# Editing a minibinder against a NifB/NifX family protein

Target sequence: MRIAIPYEDGVVCQHFGKAPQFKIFDVQPQGVVESVVIDSEASGHEALAEFLAAQGVQAVICGGIGQGALVSLAQSGIDVLPGVTGNPDEVIEALIAGTLQPEGTGGCGCGCGGHHHEEHAGGCGCGCH

Starting binder sequence: SFAHYSIPQLERAIRRTARRVRILRRQVRENAGSKVARELRRRLRAAEFTLFALKVILMMRLN

Predicted starting complex, target first:
Amino acid sequence: MRIAIPYEDGVVCQHFGKAPQFKIFDVQPQGVVESVVIDSEASGHEALAEFLAAQGVQAVICGGIGQGALVSLAQSGIDVLPGVTGNPDEVIEALIAGTLQPEGTGGCGCGCGGHHHEEHAGGCGCGCH
Amino acid sequence: SFAHYSIPQLERAIRRTARRVRILRRQVRENAGSKVARELRRRLRAAEFTLFALKVILMMRLN
């Protein structure tokens, strides 16, 4: 089974459509067999979904993703888990172990993109620039 | 951990979790803008993560 994660500078890239690279994991019941980082060869969410499908990708784990990309991936038969941050290798290990947790409100959620960082107590506080 | 689930157990867990996701999505929609919406969205995301993990594990067992 192949899972792709948008990848930049060692972490999950928080903008699926702009990710320069993808880390593709070959996963079997015993764990990760192999992984490779590849350059993105497509522009636009339809072409990108087709590119990942051509790589044999069956699932995507990502941070931020637009509606158009979600639709395009679903049309290519690719399942998507958005709202994830951190190191892709650790994310995949946590997924297999069943310990992967949402980070959107409890951790650093760099994909949250909110301008409302002080209007109410406890907003999403993304410090990434 | 779901690593010890049989294929029938995984299939049952997927059906149960998918139903929970549908119910939570409705509850989030019905309570949009209320004080409970944040907690409902948190529960929804946890259920969505669980459903995704179960599907991945099932697919690995079938391949």

The target is a NifB/NifX family molybdenum-iron cluster-binding protein from Parasutterella, possibly a single domain of it. The binder is a 63-residue minibinder. Every structure and every outcome on this page is computed, not measured.

The target site is mostly nonpolar. Strand residues M1, I3, V27, A59, V60, I61, V80 and L81 form much of it, with helix residues L95, I96 and A97 alongside and P29, L100 and P102 in loops. Polar groups such as Q28, Q58 and D79 are interspersed.

The starting design meets this site with its helix 2. F52 lies against A59, I61, D79, V80, L81 and L95 of the target. F49 covers L81, V84, L100, Q101 and P102, while R45 packs on P102 and its side chain hydrogen-bonds to the backbone of G83. Further along, V56 touches M1 and L95, M59 touches M1, and M60 reaches M1, V27, Q28 and P29.

Each candidate is built on the parent, the best design so far. A candidate becomes the new parent only if it is predicted to bind better.

## 1. F52L

F52L: predicted to be a much worse binder. The parent stays as it is. Position 52 is in helix 2, where the parent's phenylalanine packs against target residues A59, I61, D79, V80, L81 and L95. With leucine, the predicted pose is too uncertain to read any contacts. Leucine is also nonpolar but smaller and not aromatic, so it probably fills this broad surface less well.

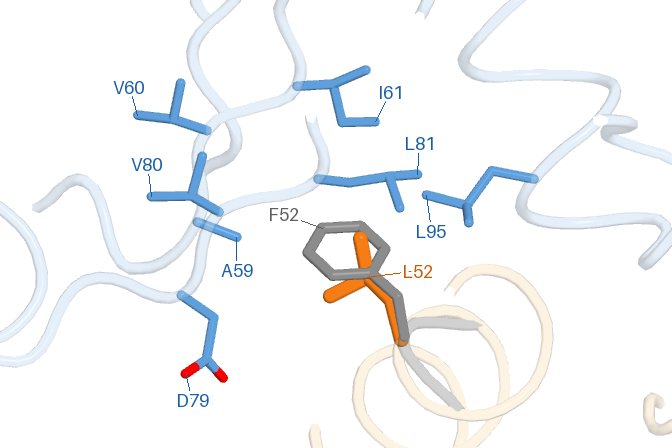
Close-up of F52L, laid onto the earlier design's pose, with the old side chain in gray, the new one in orange and target residues A59, V60, I61, D79, V80, L81 and L95 in blue. Throughout, dashed lines are the polar contacts of just the one model drawn; the discussion ignores those that don't recur across predictions.

## 2. A46E

Seemingly, the A46E variant's predicted affinity for the target is about the same as the parent's, so the parent stays. A46, in helix 2, only grazes the target's P102. Glutamate's longer side chain packs on that proline, the pose shifts, and binder residue V56 picks up I3. The extra contact brings no predicted benefit, perhaps because a charged side chain gains little from a proline.

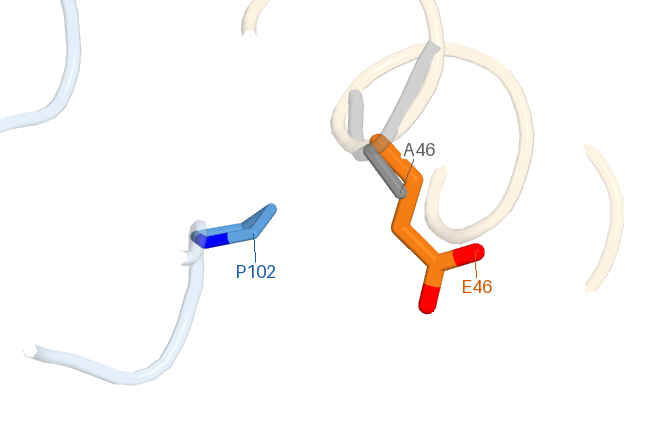
Close-up of A46E, with target residue P102.

## 3. S1G/R38P/R45L

Logged S1G/R38P/R45L. Predicted affinity for the target: worsened. The parent is kept. S1 is in a loop and grazes A97; R38, in helix 2, has no steady target contact; R45, also in helix 2, packs on P102 and hydrogen-bonds through its side chain to the backbone of G83. The new pose is not trustworthy enough to show what replaces these contacts. Leucine cannot make arginine's hydrogen bond, and proline tends to disrupt helices, but the three edits come together and the blame can't be divided.

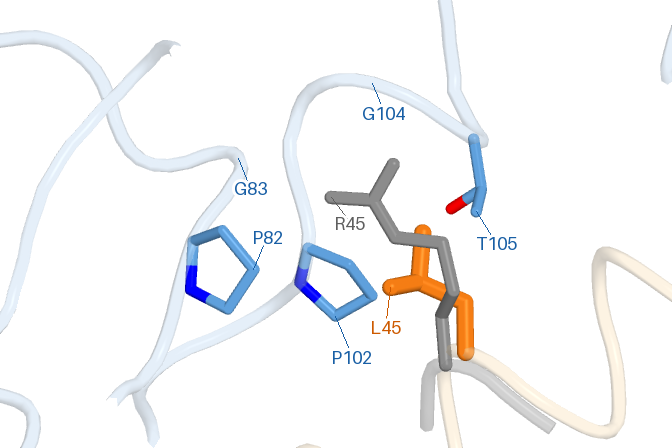
Close-up of R45L, with target residues P82, G83, P102, G104 and T105.

## 4. V56I

Variant V56I, scored against the target: essentially no change in predicted affinity. The parent stays. V56 sits in helix 2 and packs on the target's M1 and L95. Isoleucine keeps both and adds I3, with a shift in the pose. The two side chains are both nonpolar and differ little in size, which may be why the exchange is neutral.

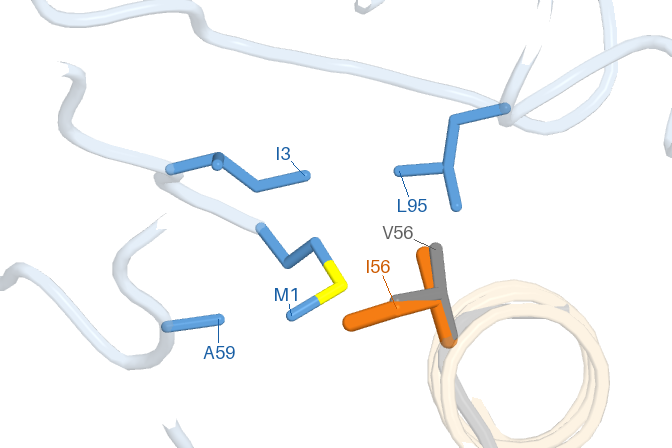
Close-up of V56I, with the old binder laid onto the new pose and target residues M1, I3, A59 and L95.

## 5. I57F

Bottom line on I57F: much improved binding, by prediction. This candidate becomes the parent. I57 is in helix 2 and has no steady contact with the target. Phenylalanine there packs on P29 and I96, a nonpolar pair that likely suits a large aromatic ring. The pose also shifts: S1 now packs on A97, V56 on I3, and N63 hydrogen-bonds to Q58. These changes accompany the single edit, so the gain may not come from the ring's own contacts alone.

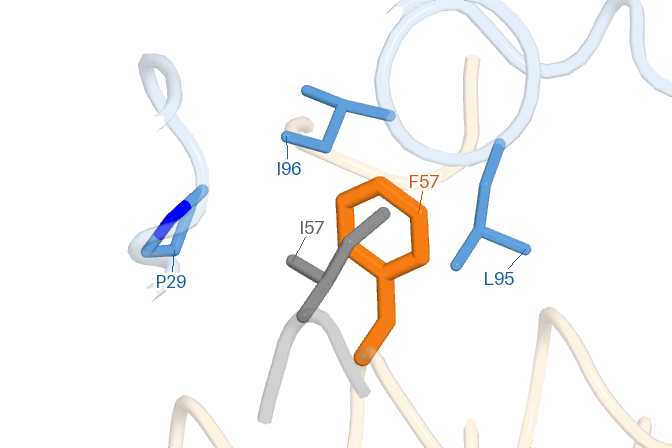
Close-up of I57F, with target residues P29, L95 and I96.

## 6. F49D

F49D: a much worse binder, according to the prediction. The parent is unchanged. F49, in helix 2, packs on target residues L81, V84, L100, Q101 and P102. Aspartate loses V84 and only brushes the others. R45 hydrogen-bonds to the backbone of G83 and packs on that glycine in the shifted pose, but this does not rescue the candidate. A short, negatively charged side chain is probably a poor partner for mostly nonpolar surroundings.

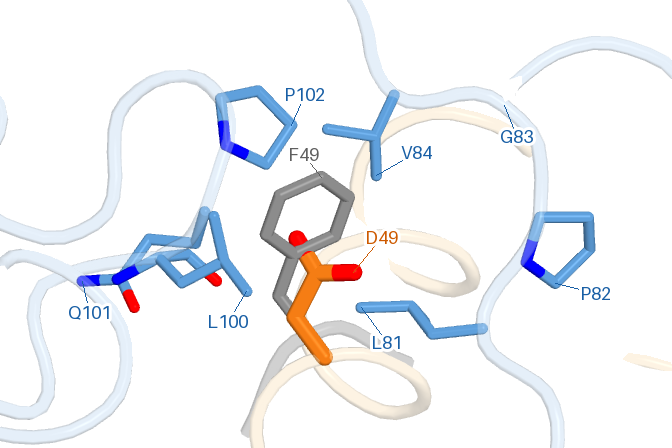
Close-up of F49D, with target residues L81, P82, G83, V84, L100, Q101 and P102.

## 7. M59K

Seemingly, the M59K variant's predicted affinity for the target is higher than the parent's, and the edit is carried forward. M59, in helix 2, packs only on the target's M1. Lysine keeps that contact, hydrogen-bonds through its side chain to the backbone of Q58 and G77, and forms a salt bridge with D79. The pose shifts, and K55 now packs on D79 too. The likely reason for the gain is charge: a positive side chain meets a negative one.

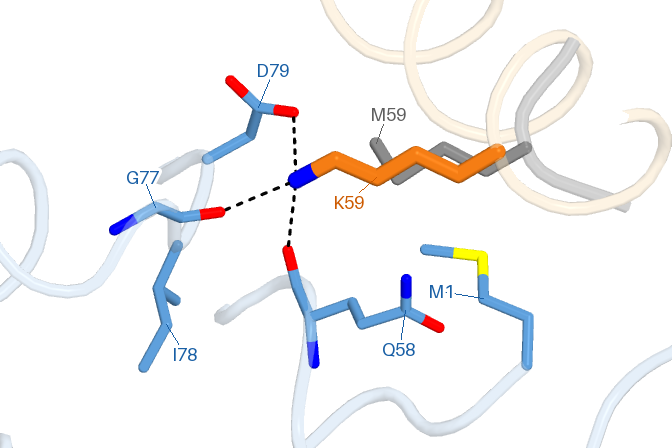
Close-up of M59K, with target residues M1, Q58, G77, I78 and D79.

## 8. F52L

Logged F52L, now on a parent that carries F57 and K59. Predicted affinity for the target: much worsened. The parent stays. This time the pose can be read. Leucine 52 keeps I61, D79, L81 and L95 but loses A59 and V80. Nearby, F49 gains A94 and L95 and A53 gains L95, while S1 loses its hydrogen bond to the backbone of I96, R45 loses P102 and F49 loses V84. As before, the smaller side chain probably covers too little of the nonpolar surface.

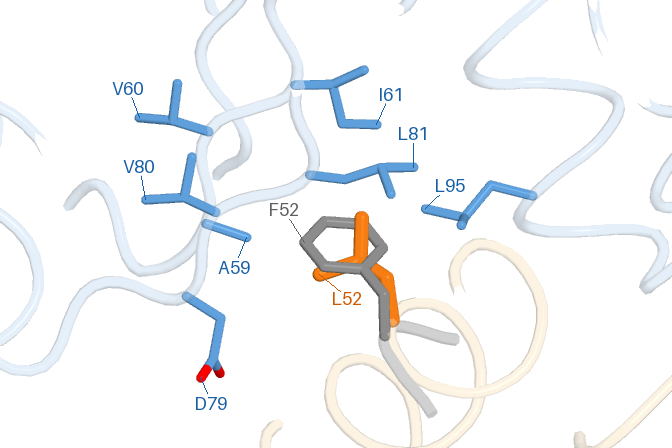
Close-up of F52L on the later parent, with target residues A59, V60, I61, D79, V80, L81 and L95.

## 9. S1A/F49M/K59W

Variant S1A/F49M/K59W, scored against the target: a large loss in predicted affinity. The parent is kept. Alanine 1 loses the serine side chain's hydrogen bond to the backbone of I96, though its own backbone bonds with that of A97. M49 keeps every F49 contact except V84. W59 packs on M1 and Q58 but gives up lysine's hydrogen bonds and its salt bridge with D79. K55 also leaves D79, V56 leaves I3 and N63 leaves Q58. Tryptophan has no positive charge to offer D79, a plausible factor, but the edits are not separated.

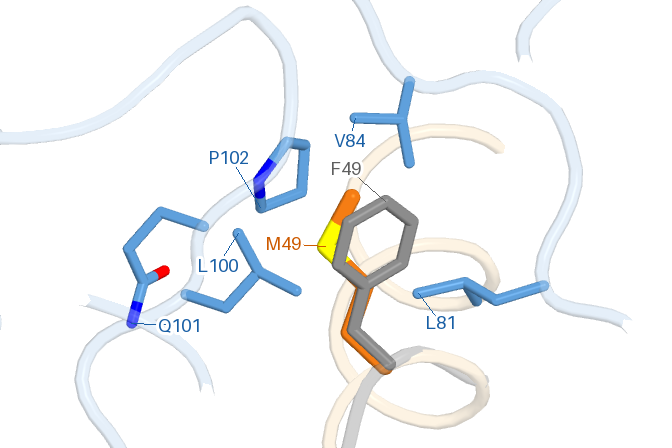
Close-up of F49M, with the old binder laid onto the new pose and target residues L81, V84, L100, Q101 and P102.

## 10. A13G/R38A/F49T

Bottom line on A13G/R38A/F49T: improved binding, as predicted, and all three edits pass to the new parent. Position 13 is in helix 1 and position 38 in helix 2; neither has a steady target contact before or after. Position 49 faces the target, where threonine keeps L81, L100 and P102 but drops V84 and Q101. V56 also loses I3. Fewer contacts alongside a better prediction is a result the interface does not explain, and no single edit can take the credit.

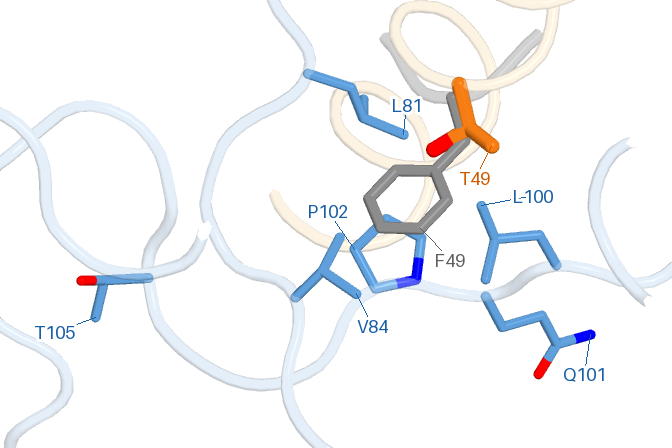
Close-up of F49T, with target residues L81, V84, L100, Q101, P102 and T105.

## 11. A3S

A3S: predicted to bind about as well as the parent, which stays. A3 lies in the loop at the start of the binder and packs on the target's P29. Serine keeps that contact. Elsewhere, the R45 side chain gains a hydrogen bond to the backbone of P82 and T49 loses L81. Serine is nearly as small as alanine, so the loop probably accommodates it easily.

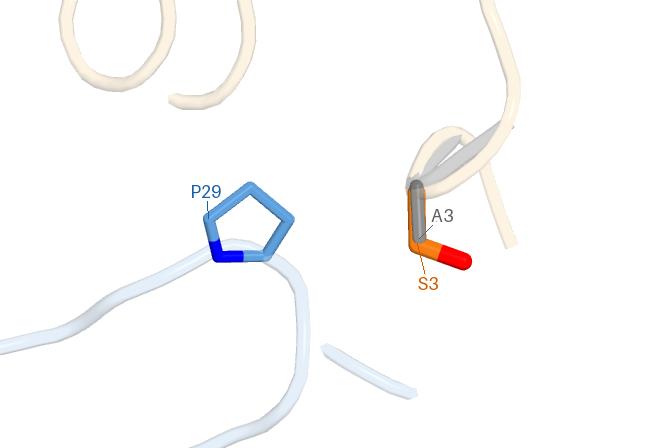
Close-up of A3S, with target residue P29.

## 12. F52D

Seemingly, the F52D variant's predicted affinity for the target is much lower than the parent's. The parent stays. In this parent, F52 packs on A59, V60, I61, D79, V80, L81 and L95; aspartate keeps only L81. The pose shifts, A53 gains L81, and the binder's first residues rearrange: S1 and A3 lose their packing on A97 and P29, while new hydrogen bonds form to the backbone of A97 and G98. A negative charge is likely unwelcome at the centre of this largely nonpolar patch.

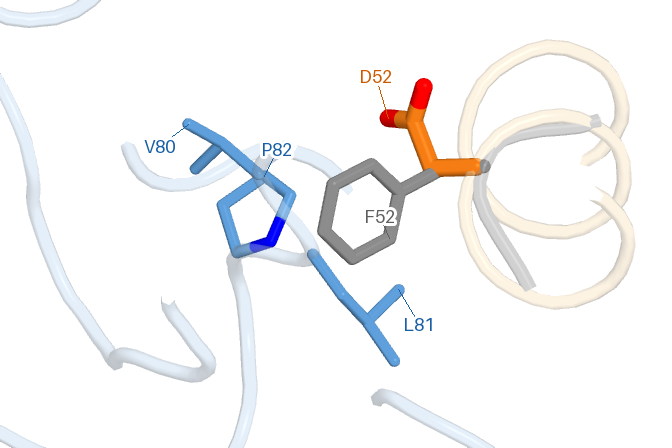
Close-up of F52D, with the old binder laid onto the new pose and target residues V80, L81 and P82.

## 13. M60W

Logged M60W. Predicted affinity for the target: much worsened. The parent is retained. M60, near the end of helix 2, packs on the target's M1, V27, Q28 and P29, and tryptophan touches the same four. The losses are elsewhere: S1 leaves A97, A3 leaves P29, and K55 loses its salt bridge with D79. Tryptophan's greater bulk may disturb the fit around it, but its own contacts don't account for so large a drop.

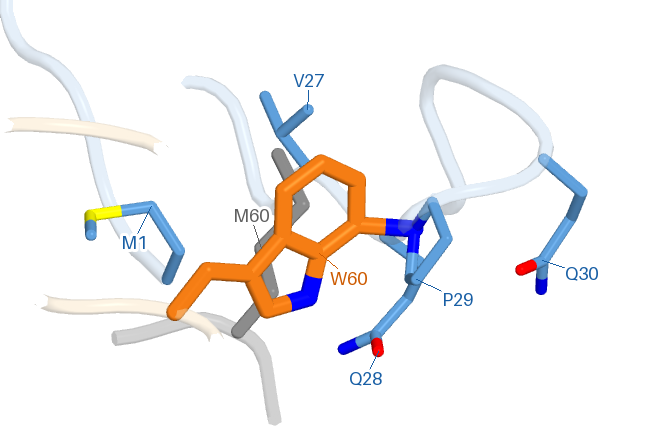
Close-up of M60W, with target residues M1, V27, Q28, P29 and Q30.

## 14. K59P

Variant K59P, scored against the target: a large loss in predicted affinity. The parent stays. Proline 59 still packs on M1, but the lysine's hydrogen bonds to the backbone of Q58 and G77 are gone, as is its salt bridge with D79. N63 also loses its hydrogen bond to Q58. Proline has no charge to pair with D79, which probably contributes to the loss.

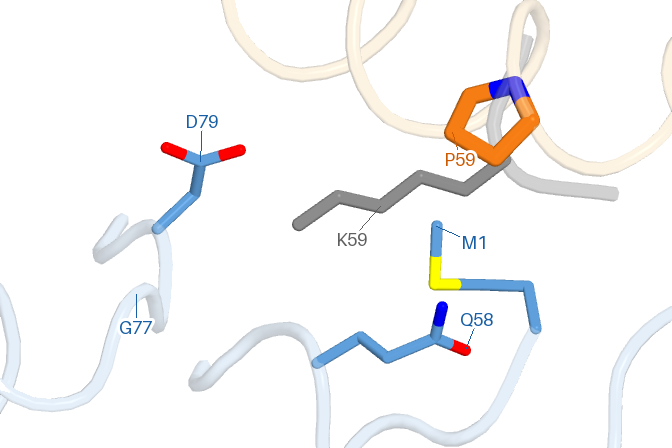
Close-up of K59P, with target residues M1, Q58, G77 and D79.

## 15. A3R/F52A/K59N

Bottom line on A3R/F52A/K59N: much poorer binding, by prediction. The parent is unchanged. The edits touch three contact positions: A3 on P29, F52 across the patch from A59 to L95, and K59 at M1, Q58, G77 and D79. No reliable pose emerges, so the replacement contacts are unknown. Alanine is far smaller than phenylalanine and asparagine lacks lysine's charge; either could hurt, but the edits are not tested apart here.

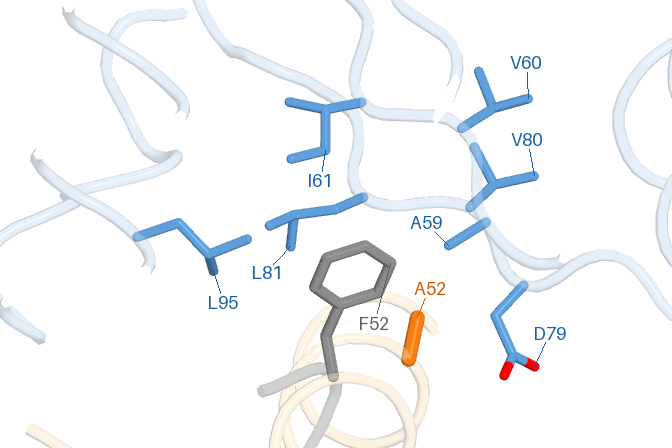
Close-up of F52A, with target residues A59, V60, I61, D79, V80, L81 and L95.

## 16. A3G

A3G: no real change in predicted binding. The parent stays. Without alanine's methyl group, the loop residue at position 3 has no steady contact with the target's P29. The prediction hardly registers the loss, which suggests that so small a contact contributes little.

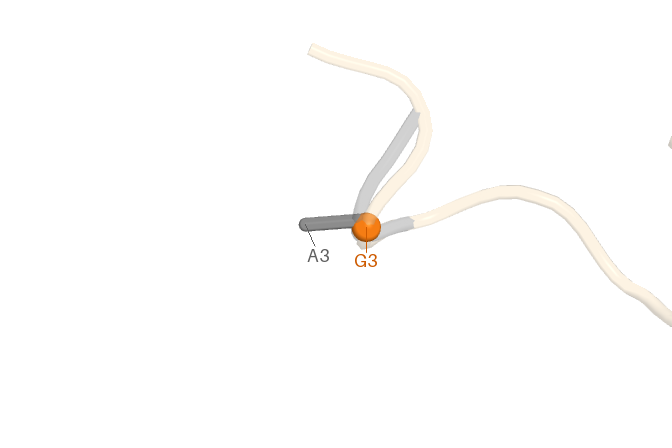
Close-up of A3G, with the old binder laid onto the new pose; no target residue is close enough to be drawn.

## 17. K35A

Seemingly, the K35A variant's predicted affinity for the target is about the same as the parent's, and the parent is kept. K35 sits in a loop with no steady target contact, and neither does the alanine. T49 loses L81, without visible consequence. Removing a charge this far from the interface probably matters little.

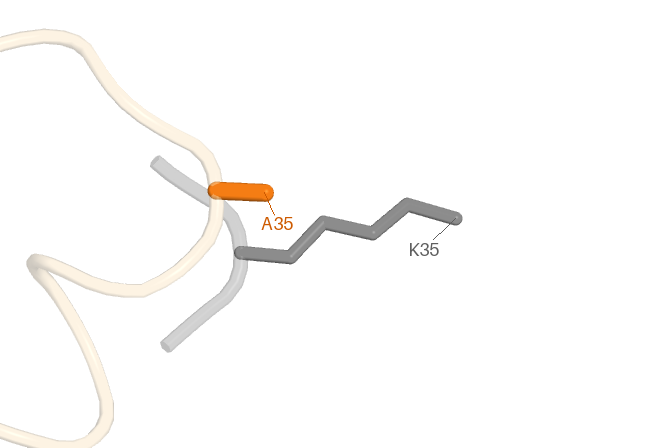
Close-up of K35A; no target residue is close enough to be drawn.

## 18. F57I

Logged F57I, which restores the starting design's residue. Predicted affinity for the target: much worsened. The parent stays. Isoleucine loses the phenylalanine's contacts with P29 and I96. S1 also loses its hydrogen bond to the backbone of I96 and its packing on A97, and A3 leaves P29. This mirrors candidate 5, and the larger aromatic side chain again seems better able to reach this nonpolar spot.

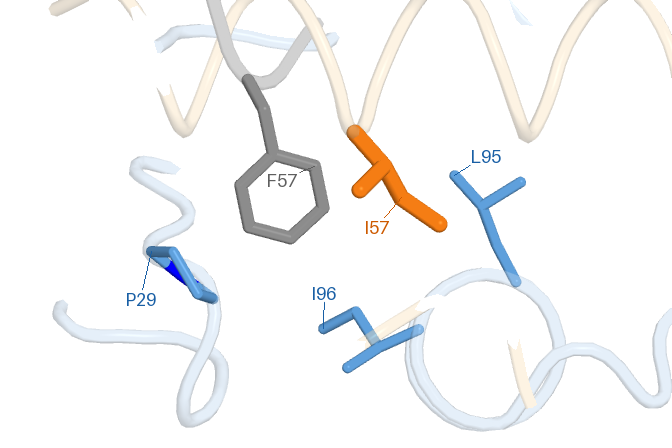
Close-up of F57I, with target residues P29, L95 and I96.

## 19. E48A

Variant E48A, scored against the target: predicted affinity about unchanged. The parent remains in place. E48, in helix 2, just skims the target's L81, and so does the alanine. With so little contact on either side of the edit, a neutral result is unsurprising.

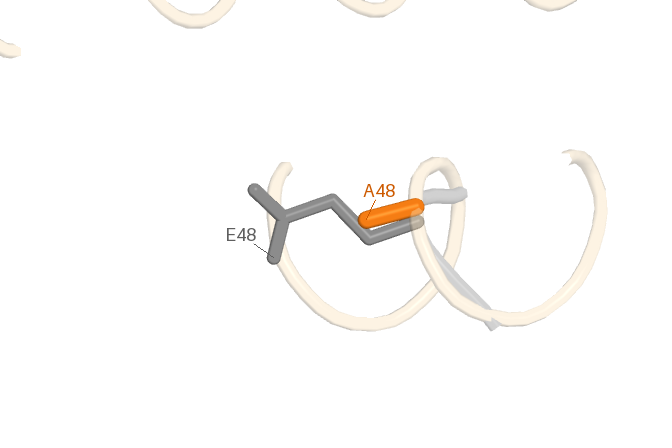
Close-up of E48A; no target residue is close enough to be drawn.

## The final design

The best design is the parent from candidate 10, which carries I57F, M59K, A13G, R38A and F49T. It is predicted to bind far better than the starting design.

Final binder sequence: SFAHYSIPQLERGIRRTARRVRILRRQVRENAGSKVAAELRRRLRAAETTLFALKVFLKMRLN

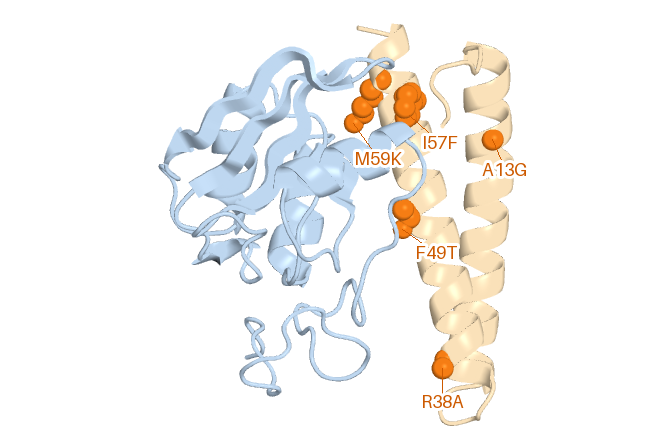
The whole final complex, with the target in pale blue, the binder in pale orange and the side chains that differ from the start as orange spheres.

## What this target wants from a binder

The predictions favor a helix that lays large nonpolar side chains across the target's nonpolar patch and places a positive charge at D79.

Position 52 is the clearest anchor. Phenylalanine is favored there; leucine fares much worse on two different parents, and so does aspartate. Alanine appears only in a failed combination. Position 57 also favors phenylalanine, which reaches P29 and I96, over isoleucine, a preference seen in both directions. Position 60 favors methionine over the bulkier tryptophan.

Position 59 favors lysine, which pairs with D79 and hydrogen-bonds to the backbone of Q58 and G77. Methionine is weaker by prediction and proline much weaker; tryptophan and asparagine occur only in combinations that do poorly. K55 packs on D79 as well, but is never edited.

Position 49 is less settled. Aspartate is predicted to be harmful, while threonine belongs to a winning combination whose gain can't be assigned to it. Valine and isoleucine look equivalent at 56. Small residues suit position 3, and the single edits tried at 35, 46 and 48 are close to neutral, which makes those positions candidates for changes made for other reasons.

What the predictions advise against is an acidic side chain facing the nonpolar patch at 49 or 52, a smaller side chain at 52 or 57, and the loss of the positive charge at 59. They also caution against judging by contacts alone: M60W keeps its contacts and is predicted to do much worse, while the combination with F49T gives some up and is predicted to do better.